Client: How does a binder grip a site where greasy and aromatic side chains lie among arginines and lysines, whose charges need water or a partner? My target is an ORF6C domain-containing protein from an unclassified Clostridium.

Target: MSLIREAVEEIYSHIKRKTFKIFGEIRTAAYVKFCRDVQFDIDSQIKREYGVSSFWEFETEDLADVHDFIDCYTLTRYLDEKIRKEK

Starting minibinder: NELIELFAELIQKDKRLLRRLQRRLKRAKRRKKAAKKAVAAGGSAASEKELARIEIRVEEIEFKIEETREFIADNLEALFEARQEAREEEAEQ

Computed backbone of the complex, before any changes:
């Protein structure tokens, strides 16, 4: 049993939900082509923002801020343009 | 159908990733076993710190495997639905 494991799972679950919200529907070319890029970008921005190389480095008091950061994520100009062109 | 092909390609890329992660997990577990023996044989602070790093690495790889399997399963379901819709459209003509 690992409480940090559960916290990391929740962060990744939130990233998944945010990614789905950005695309709206998975049965589209945009989702298939770019869903991993969006997930990776969110993952990378979190790591840059908090100065960690792995979500396993977070402490309990950090978790609420990380979830707020995910909620506030917006696409880069590059990804936004790529996704719009596929719609 | 282009969407069917795109899902199939995405799933195949993730299946290749899954195989790489499984090989990495096997190697990491062998290193964990060796690190546990070193600690048991007369552990130092350095050897205990090394074991802790490897334990985190194993958990990280196990999580990535689980995430990849879930992603493949979700996309297989989407692929199945796309194929079913295509068959229904052909049958209606």
């Amino acid at each position: 049993m690992s409480l940090i494991r559960e916290a990391v799972e929740e962060i990744y679950s939130h990233i998944k939900r945010k990614t789905f919200k950005i695309f709206g529907e998975i049965r589209t070319a945009a989702y298939v082509k770019f869903c991993r890029d969006v997930q990776f970008d969110i993952d990378s921005q979190i790591k840059r923002e908090y100065g960690v190389s792995s979500f396993w480095e977070f402490e309990t008091e950090d978790l609420a801020d990380v979830h707020d950061f995910i909620d506030c994520y917006t696409l880069t100009r590059y990804l936004d343009e790529k996704i719009r062109k596929e719609k | 159908n282009e969407l069917i092909e795109l899902f199939a390609e995405l799933i195949q890329k993730d299946k290749r990733l899954l195989r790489r992660l499984q090989r990495r997990l096997k190697r990491a577990k062998r290193r964990k076993k060796a690190a546990k023996k070193a600690v048991a044989a007369g552990g130092s602070a350095a050897s205990e710190k090394e074991l802790a790093r490897i334990e985190i690495r194993v958990e990280e790889i196990e999580f990535k495997i689980e995430e990849t399997r879930e992603f493949i399963a979700d996309n297989l379901e989407a692929l199945f639905e796309a194929r079913q819709e295509a068959r229904e459209e052909e049958a209606e003509q």

Consultant: It has to cover the nonpolar surface while accommodating the charges, here using two helices. All structures and outcomes below are computed, not measured, and real binding may differ.

Client: Take the binder with leucine in place of Phe7, isoleucine in place of Ala78 and arginine in place of Glu85. Phe7 rests on target Arg27 and Val32, Ala78 grazes Ile26 and Arg27, and Glu85 pairs with Arg27. Does this mutant gain or lose affinity?

Consultant: Neither; predicted affinity is about unchanged, so the start remains the working design. Leu7 keeps only target Val32 and the salt bridge disappears, while Ile78 packs against target Ile26, perhaps compensating.

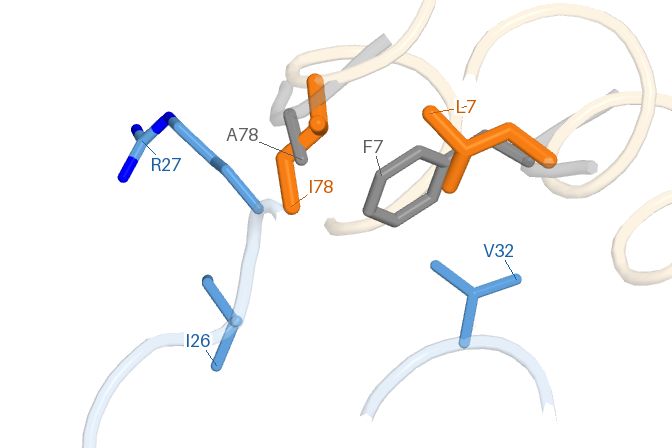
Leucine in place of Phe7 and isoleucine in place of Ala78 near target Ile26, Arg27 and Val32, with old side chains gray, new ones orange and target residues blue. Dashes in these pictures mark polar contacts in a single prediction; the discussion ignores those that don't recur across predictions.

Client: Binder Leu3 touches target Arg27 and Thr28, Leu6 covers Ala29, Val32 and Lys33, and Glu59 meets Trp56. With arginine in place of Leu3, lysine in place of Leu6 and glutamine in place of Glu59, is it less sticky?

Consultant: Yes, far less in the prediction, which finds no reliable bound arrangement. Trading leucines for positive charges beside a positive patch probably costs packing and adds repulsion.

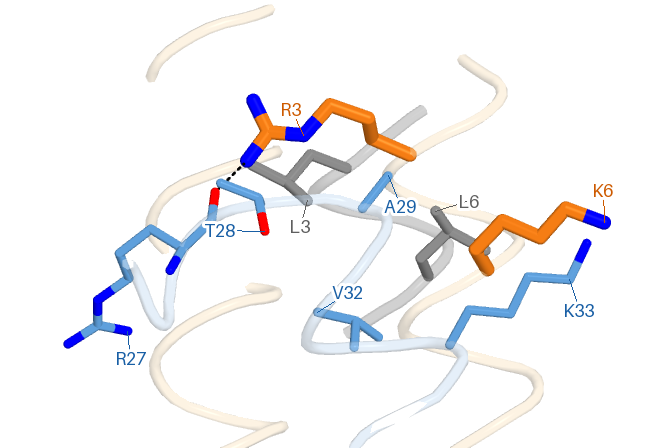
Lysine in place of Leu6 and arginine in place of Leu3, near target Arg27, Thr28, Val32 and Lys33.

Client: Briefly: proline in place of Ala82, which skims target Arg27, and binding?

Consultant: No appreciable predicted effect. Pro82 also skims Arg27, and binder Ala78 settles against target Ile26. Proline usually strains helices, but little net cost appears here.

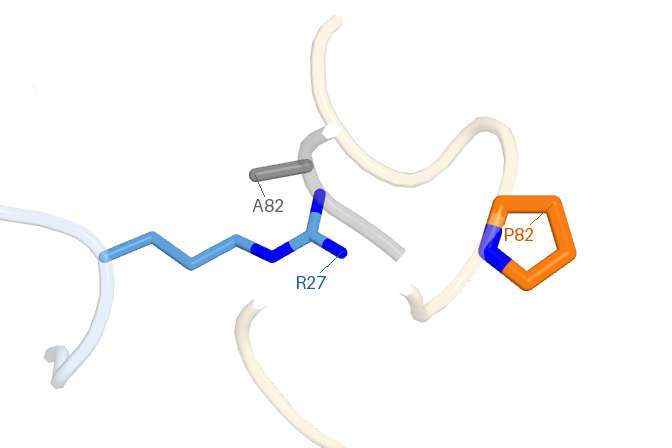
Proline in place of Ala82 beside target Arg27, with the old binder overlaid on the new pose.

Client: Could methionine in place of Phe63, valine in place of Ala82 and aspartate in place of Glu85 boost affinity? Phe63 lies against target Glu9 and Tyr12; the others face Arg27.

Consultant: Yes, predicted binding rises greatly, and this becomes the working design. Met63 touches target Arg5, Val8, Glu9, Tyr12 and Trp56, while Val82 packs against Arg27 and Asp85 keeps that salt bridge. Binder Glu59 and Glu62 now pair with target Arg5, and Phe7 reaches target Tyr31. Flexible methionine may fit better than a rigid ring, though the three substitutions share the credit.

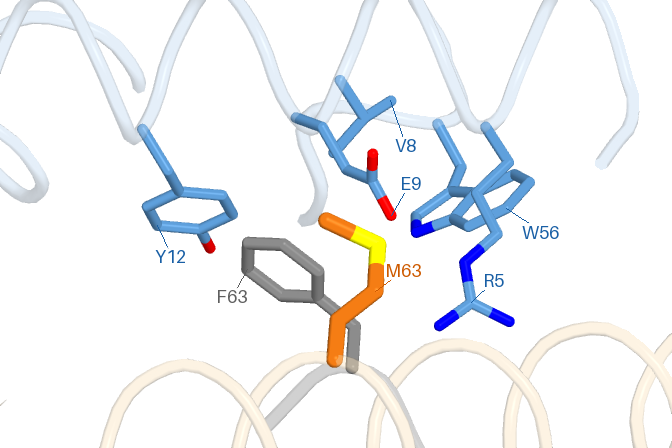
Methionine in place of Phe63 among target Arg5, Val8, Glu9, Tyr12 and Trp56.

Client: Tell me whether affinity rises or falls with tyrosine in place of Phe7, leucine in place of Ile56 and aspartate in place of Glu62. Phe7 contacts target Arg27, Tyr31 and Val32, Ile56 meets Trp56, and Glu62 pairs with Arg5.

Consultant: Neither, by prediction, so the working design stays. Tyr7 keeps target Val32 and hydrogen-bonds to the Ile26 backbone; Leu56 and Asp62 retain their partners. Possibly offsetting the new bond, binder Asn75 loses its hydrogen bond to target Tyr31, and Ala78 its packing against Ile26.

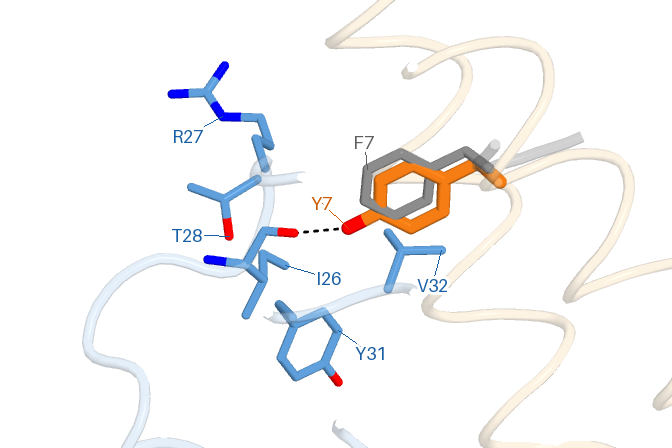
Tyrosine in place of Phe7 near target Ile26, Arg27, Tyr31 and Val32.

Client: With only tyrosine in place of Met63, which nestles among target Arg5, Val8, Glu9, Tyr12 and Trp56, does the binder become less sticky?

Consultant: Yes, it is predicted to be less sticky. Tyr63 reaches just Glu9 and Tyr12, as phenylalanine does, and binder Asn75 loses its bond to target Tyr31. This suggests that aromatic rings fit here less well.

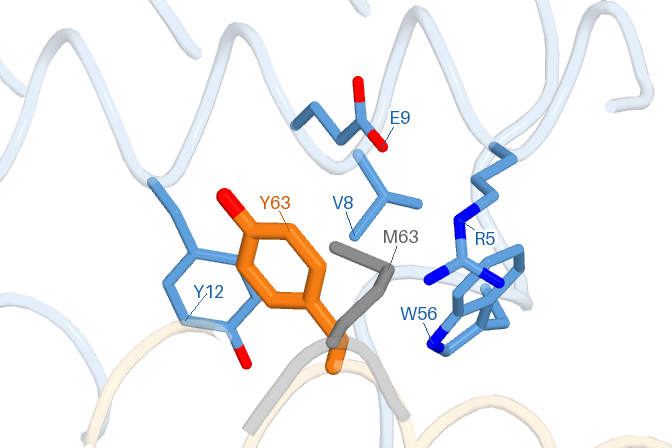
Tyrosine in place of Met63 among target Arg5, Val8, Glu9, Tyr12 and Trp56.

Client: Binder Leu6 covers the target's Val32 patch, Phe71 lies on Cys35 and Arg36, and Asp85 pairs with Arg27. In short, what do asparagine in place of Leu6, methionine in place of Phe71 and glutamate in place of Asp85 do?

Consultant: They impair modelled binding. Asn6 only brushes target Val32, Met71 shifts to target Lys16, Phe20 and Arg36, and Glu85 keeps the bridge. Binder Asn75 gains packing against target Tyr31, but losing nonpolar cover elsewhere may outweigh that.

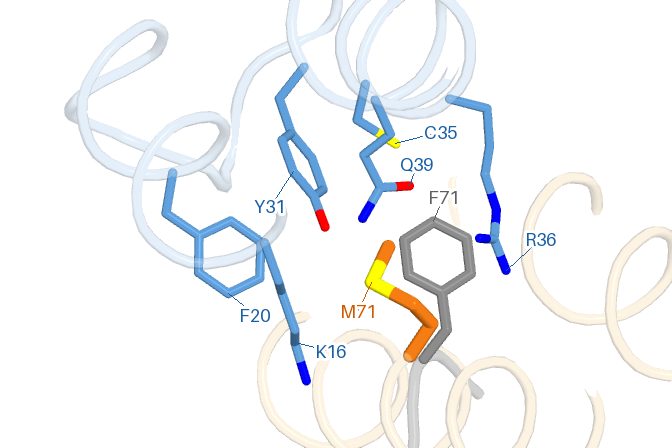
Methionine in place of Phe71 near target Lys16, Phe20, Cys35 and Arg36.

Client: Could lysine in place of Glu2, which has no lasting target contact, strengthen binding?

Consultant: No, binding is expected to stay level. Lys2 finds no partner either, which probably explains why reversing the charge matters little.

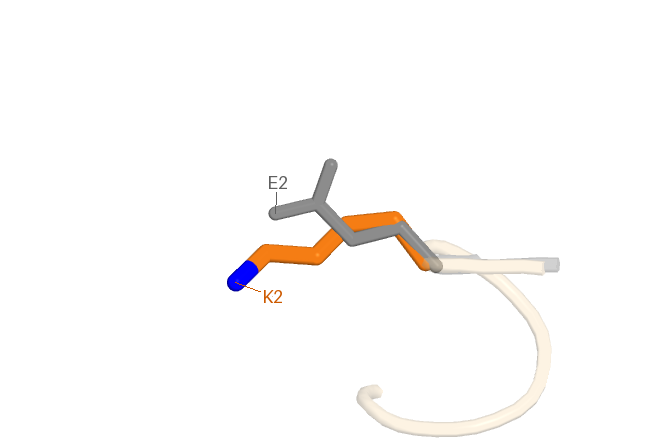
Lysine in place of Glu2, with no target residue close enough to draw.

Client: Is affinity gained or lost with histidine in place of Leu6, isoleucine in place of Glu70 and tyrosine in place of Phe71? Leu6 covers target Ala29, Val32 and Lys33, Glu70 grazes Lys16, and Phe71 meets Cys35 and Arg36.

Consultant: Predicted affinity falls sharply. No trustworthy pose emerges, so contacts cannot explain it. Added polarity at two nonpolar packing positions is one possibility.

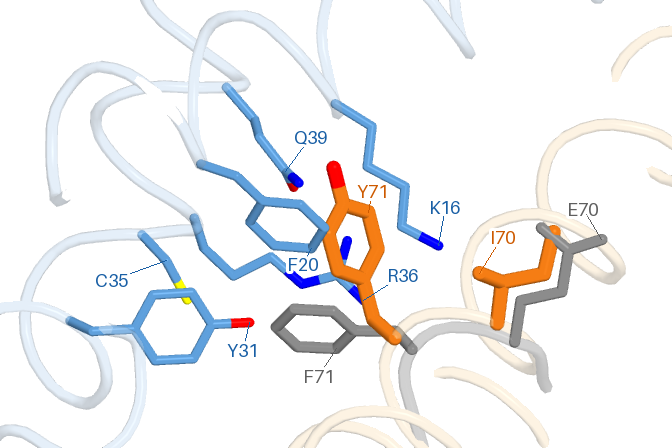
Tyrosine in place of Phe71 and isoleucine in place of Glu70, overlaid on the earlier design's pose near target Lys16, Cys35 and Arg36.

Client: Is the binder less sticky with leucine in place of Phe7, tyrosine in place of Met63 and leucine in place of Glu66? The first two pack around target Val32 and Tyr12 respectively; Glu66 pairs with target Arg5 but sits near like-charged Glu9.

Consultant: Yes, much less, as modelled. Leu7 keeps only target Val32, Tyr63 only Glu9 and Tyr12, and Leu66 has no steady partner. Binder Leu6, Glu62 and Asn75 also lose contacts. Any relief of repulsion seems too small to repay the lost packing and salt bridges.

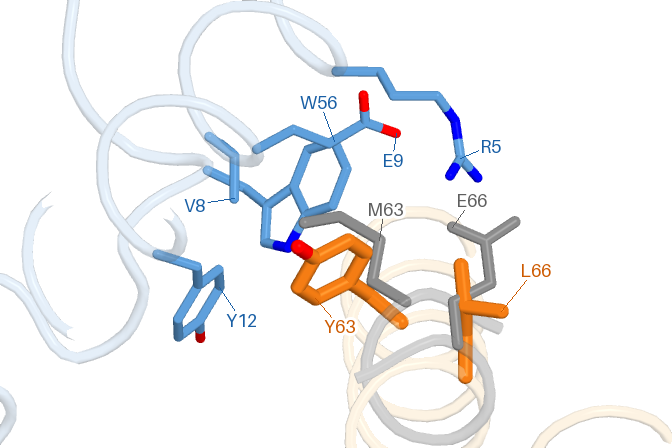
Tyrosine in place of Met63 and leucine in place of Glu66, near target Arg5, Glu9 and Tyr12.

Client: Binder Phe7 sits by target Val32, Asp74 pairs with Lys16, and Asn75 bonds to Tyr31. Briefly: tyrosine in place of Phe7, glutamine in place of Asp74, tyrosine in place of Asn75, and binding?

Consultant: Severely impaired, in the prediction. Tyr7 rests on target Val32, but Gln74 merely skims Tyr31 and Tyr75 skims Arg36. Binder Met63 also slips off target Arg5 and Trp56. Since an earlier mutant tolerates Tyr7, the broken polar links are the likelier cause.

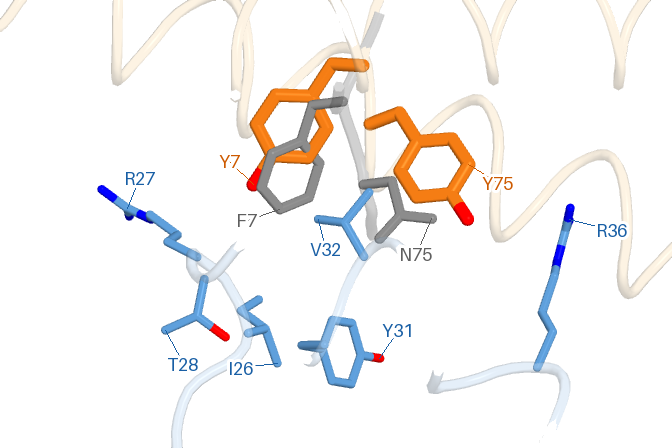
Tyrosine in place of both Phe7 and Asn75, near target Tyr31, Val32 and Arg36.

Client: Might leucine in place of Lys32, a binder residue without a steady target partner, boost affinity?

Consultant: No, computed binding stays about level. Leu32 also makes no lasting contact, so its greasy surface presumably goes unused.

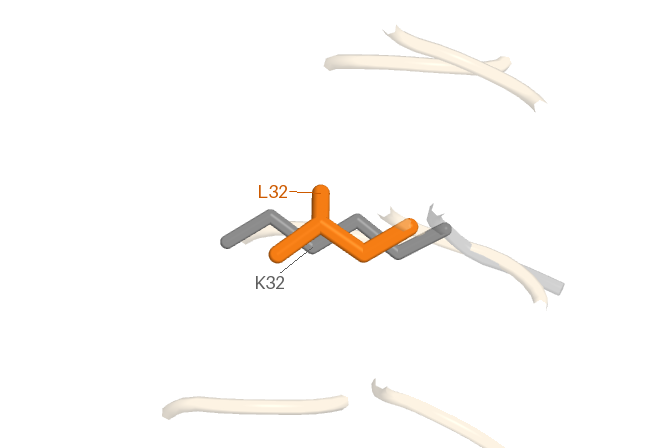
Leucine in place of binder Lys32, with no target residue within drawing range.

Client: Binder Asp14 forms a salt bridge with target Arg36. Does glutamate in place of Asp14 gain or lose affinity?

Consultant: It gains predicted affinity and joins the working design. Glu14 makes the same bridge, so the contacts alone don't explain the gain. Its extra methylene may let the charges meet more comfortably.

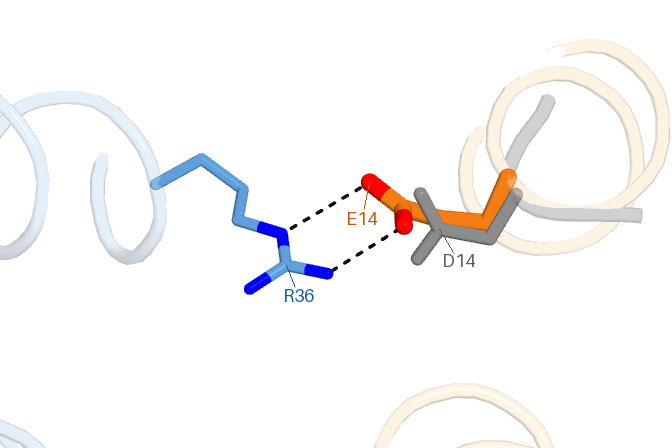
Glutamate in place of Asp14 beside target Arg36.

Client: Does stickiness drop with valine in place of Leu3, methionine in place of Glu67 and methionine in place of Phe71? Leu3 touches target Thr28, Glu67 pairs with Arg36, and Phe71 covers Cys35 and Arg36.

Consultant: Yes, the predicted drop is large. Val3 keeps target Thr28, Met67 trades the salt bridge for target Tyr12, and Met71 makes only glancing contacts. Binder Glu60 and Met63 lose contacts too, although Glu2 gains a bridge to target Lys33. A looser hold around Arg36 plausibly contributes.

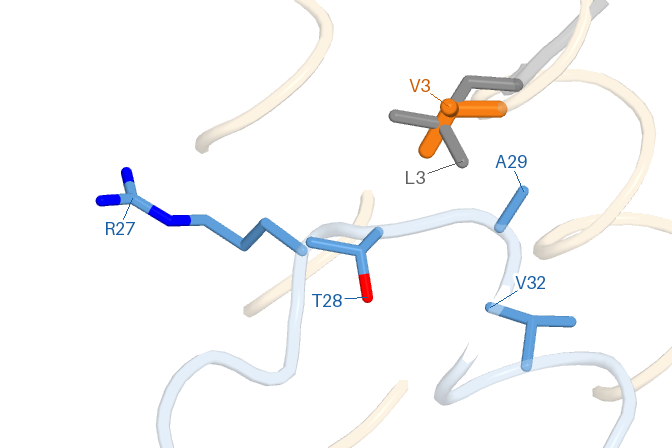
Valine in place of Leu3 near target Arg27, Thr28, Ala29 and Val32.

Client: Binder Phe7 now rests on target Arg27 and Val32, Glu62 pairs with Arg5, and Glu70 brushes Lys16. In brief, how do serine in place of Phe7, glutamine in place of Glu62 and isoleucine in place of Glu70 affect binding?

Consultant: They are predicted to impair it. Ser7 hardly reaches target Val32, Gln62 loses the bridge, and Ile70 still only brushes Lys16. Binder Leu6 leaves Val32, and Asp85 no longer bridges to Arg27. Lost bulk and lost charge could both matter.

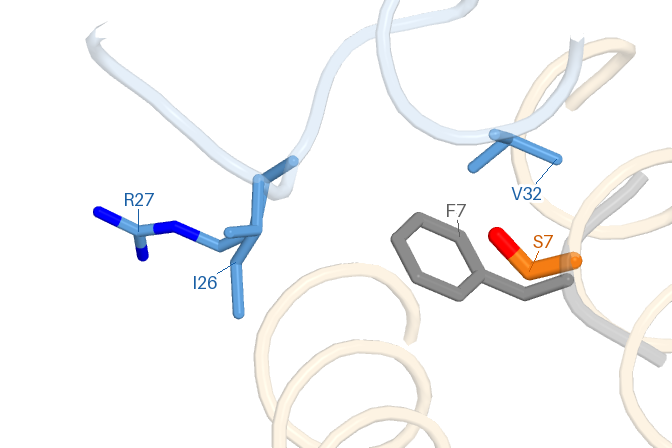
Serine in place of Phe7 near target Ile26, Arg27 and Val32.

Client: Could methionine in place of Leu10, valine in place of Ile56 and tyrosine in place of Phe71 boost binding? Leu10 meets target Val32, Ile56 meets Trp56, and Phe71 covers Cys35 and Arg36.

Consultant: No, expected binding is greatly reduced. Met10 and Val56 keep their partners, while Tyr71 holds Arg36 but loses Cys35. The hydroxyl may suit that spot poorly, though so small a contact change hardly explains the whole loss.

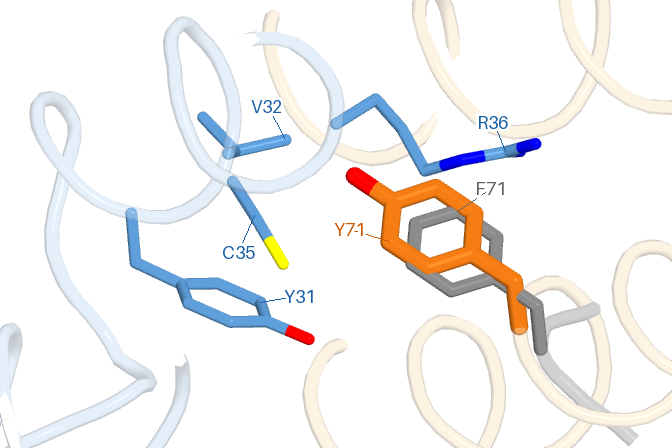
Tyrosine in place of Phe71 near target Tyr31, Val32, Cys35 and Arg36.

Client: Which design comes out best overall?

Consultant: The one carrying Glu14, Met63, Val82 and Asp85. Its interface is confidently modelled, and its predicted binding far exceeds the start's.

Final design: NELIELFAELIQKEKRLLRRLQRRLKRAKRRKKAAKKAVAAGGSAASEKELARIEIRVEEIEMKIEETREFIADNLEALFEVRQDAREEEAEQ

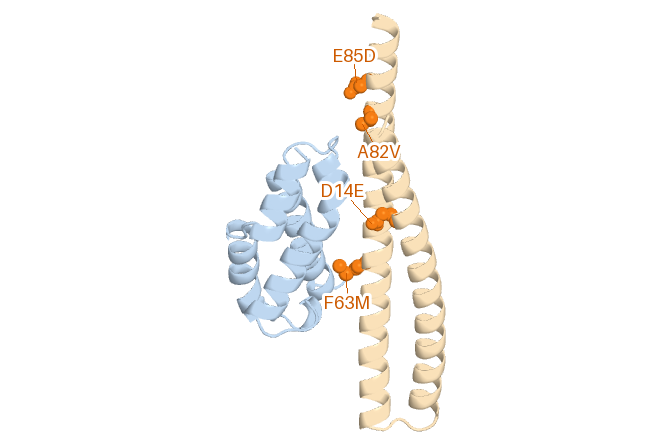
The final complex, with the target pale blue, the binder pale orange and side chains differing from the start as orange spheres.

Client: So what does this target want from a binder?

Consultant: The predictions favor nonpolar packing bordered by acidic side chains. On the binder's first helix, Leu3, Leu6, Phe7 and Leu10 cover the target from Arg27 to Lys33. On the second, flexible Met63 fits between target Val8, Tyr12 and Trp56, Ile56 meets Trp56, Phe71 covers Cys35 and Arg36, and Val82 leans on Arg27. The target's positive charges take carboxylates: binder Glu14 and Glu67 for Arg36, Glu59 and Glu62 for Arg5, Asp74 for Lys16, and Glu81 and Asp85 for Arg27.

They disfavor an aromatic ring at binder position 63, polar residues at 6, a tiny side chain at 7, replacing Phe71, and removing acids that bridge to target Arg5, Lys16 or Arg36. Only tyrosine at 63 is tested alone, so the other warnings are inferences from combined substitutions.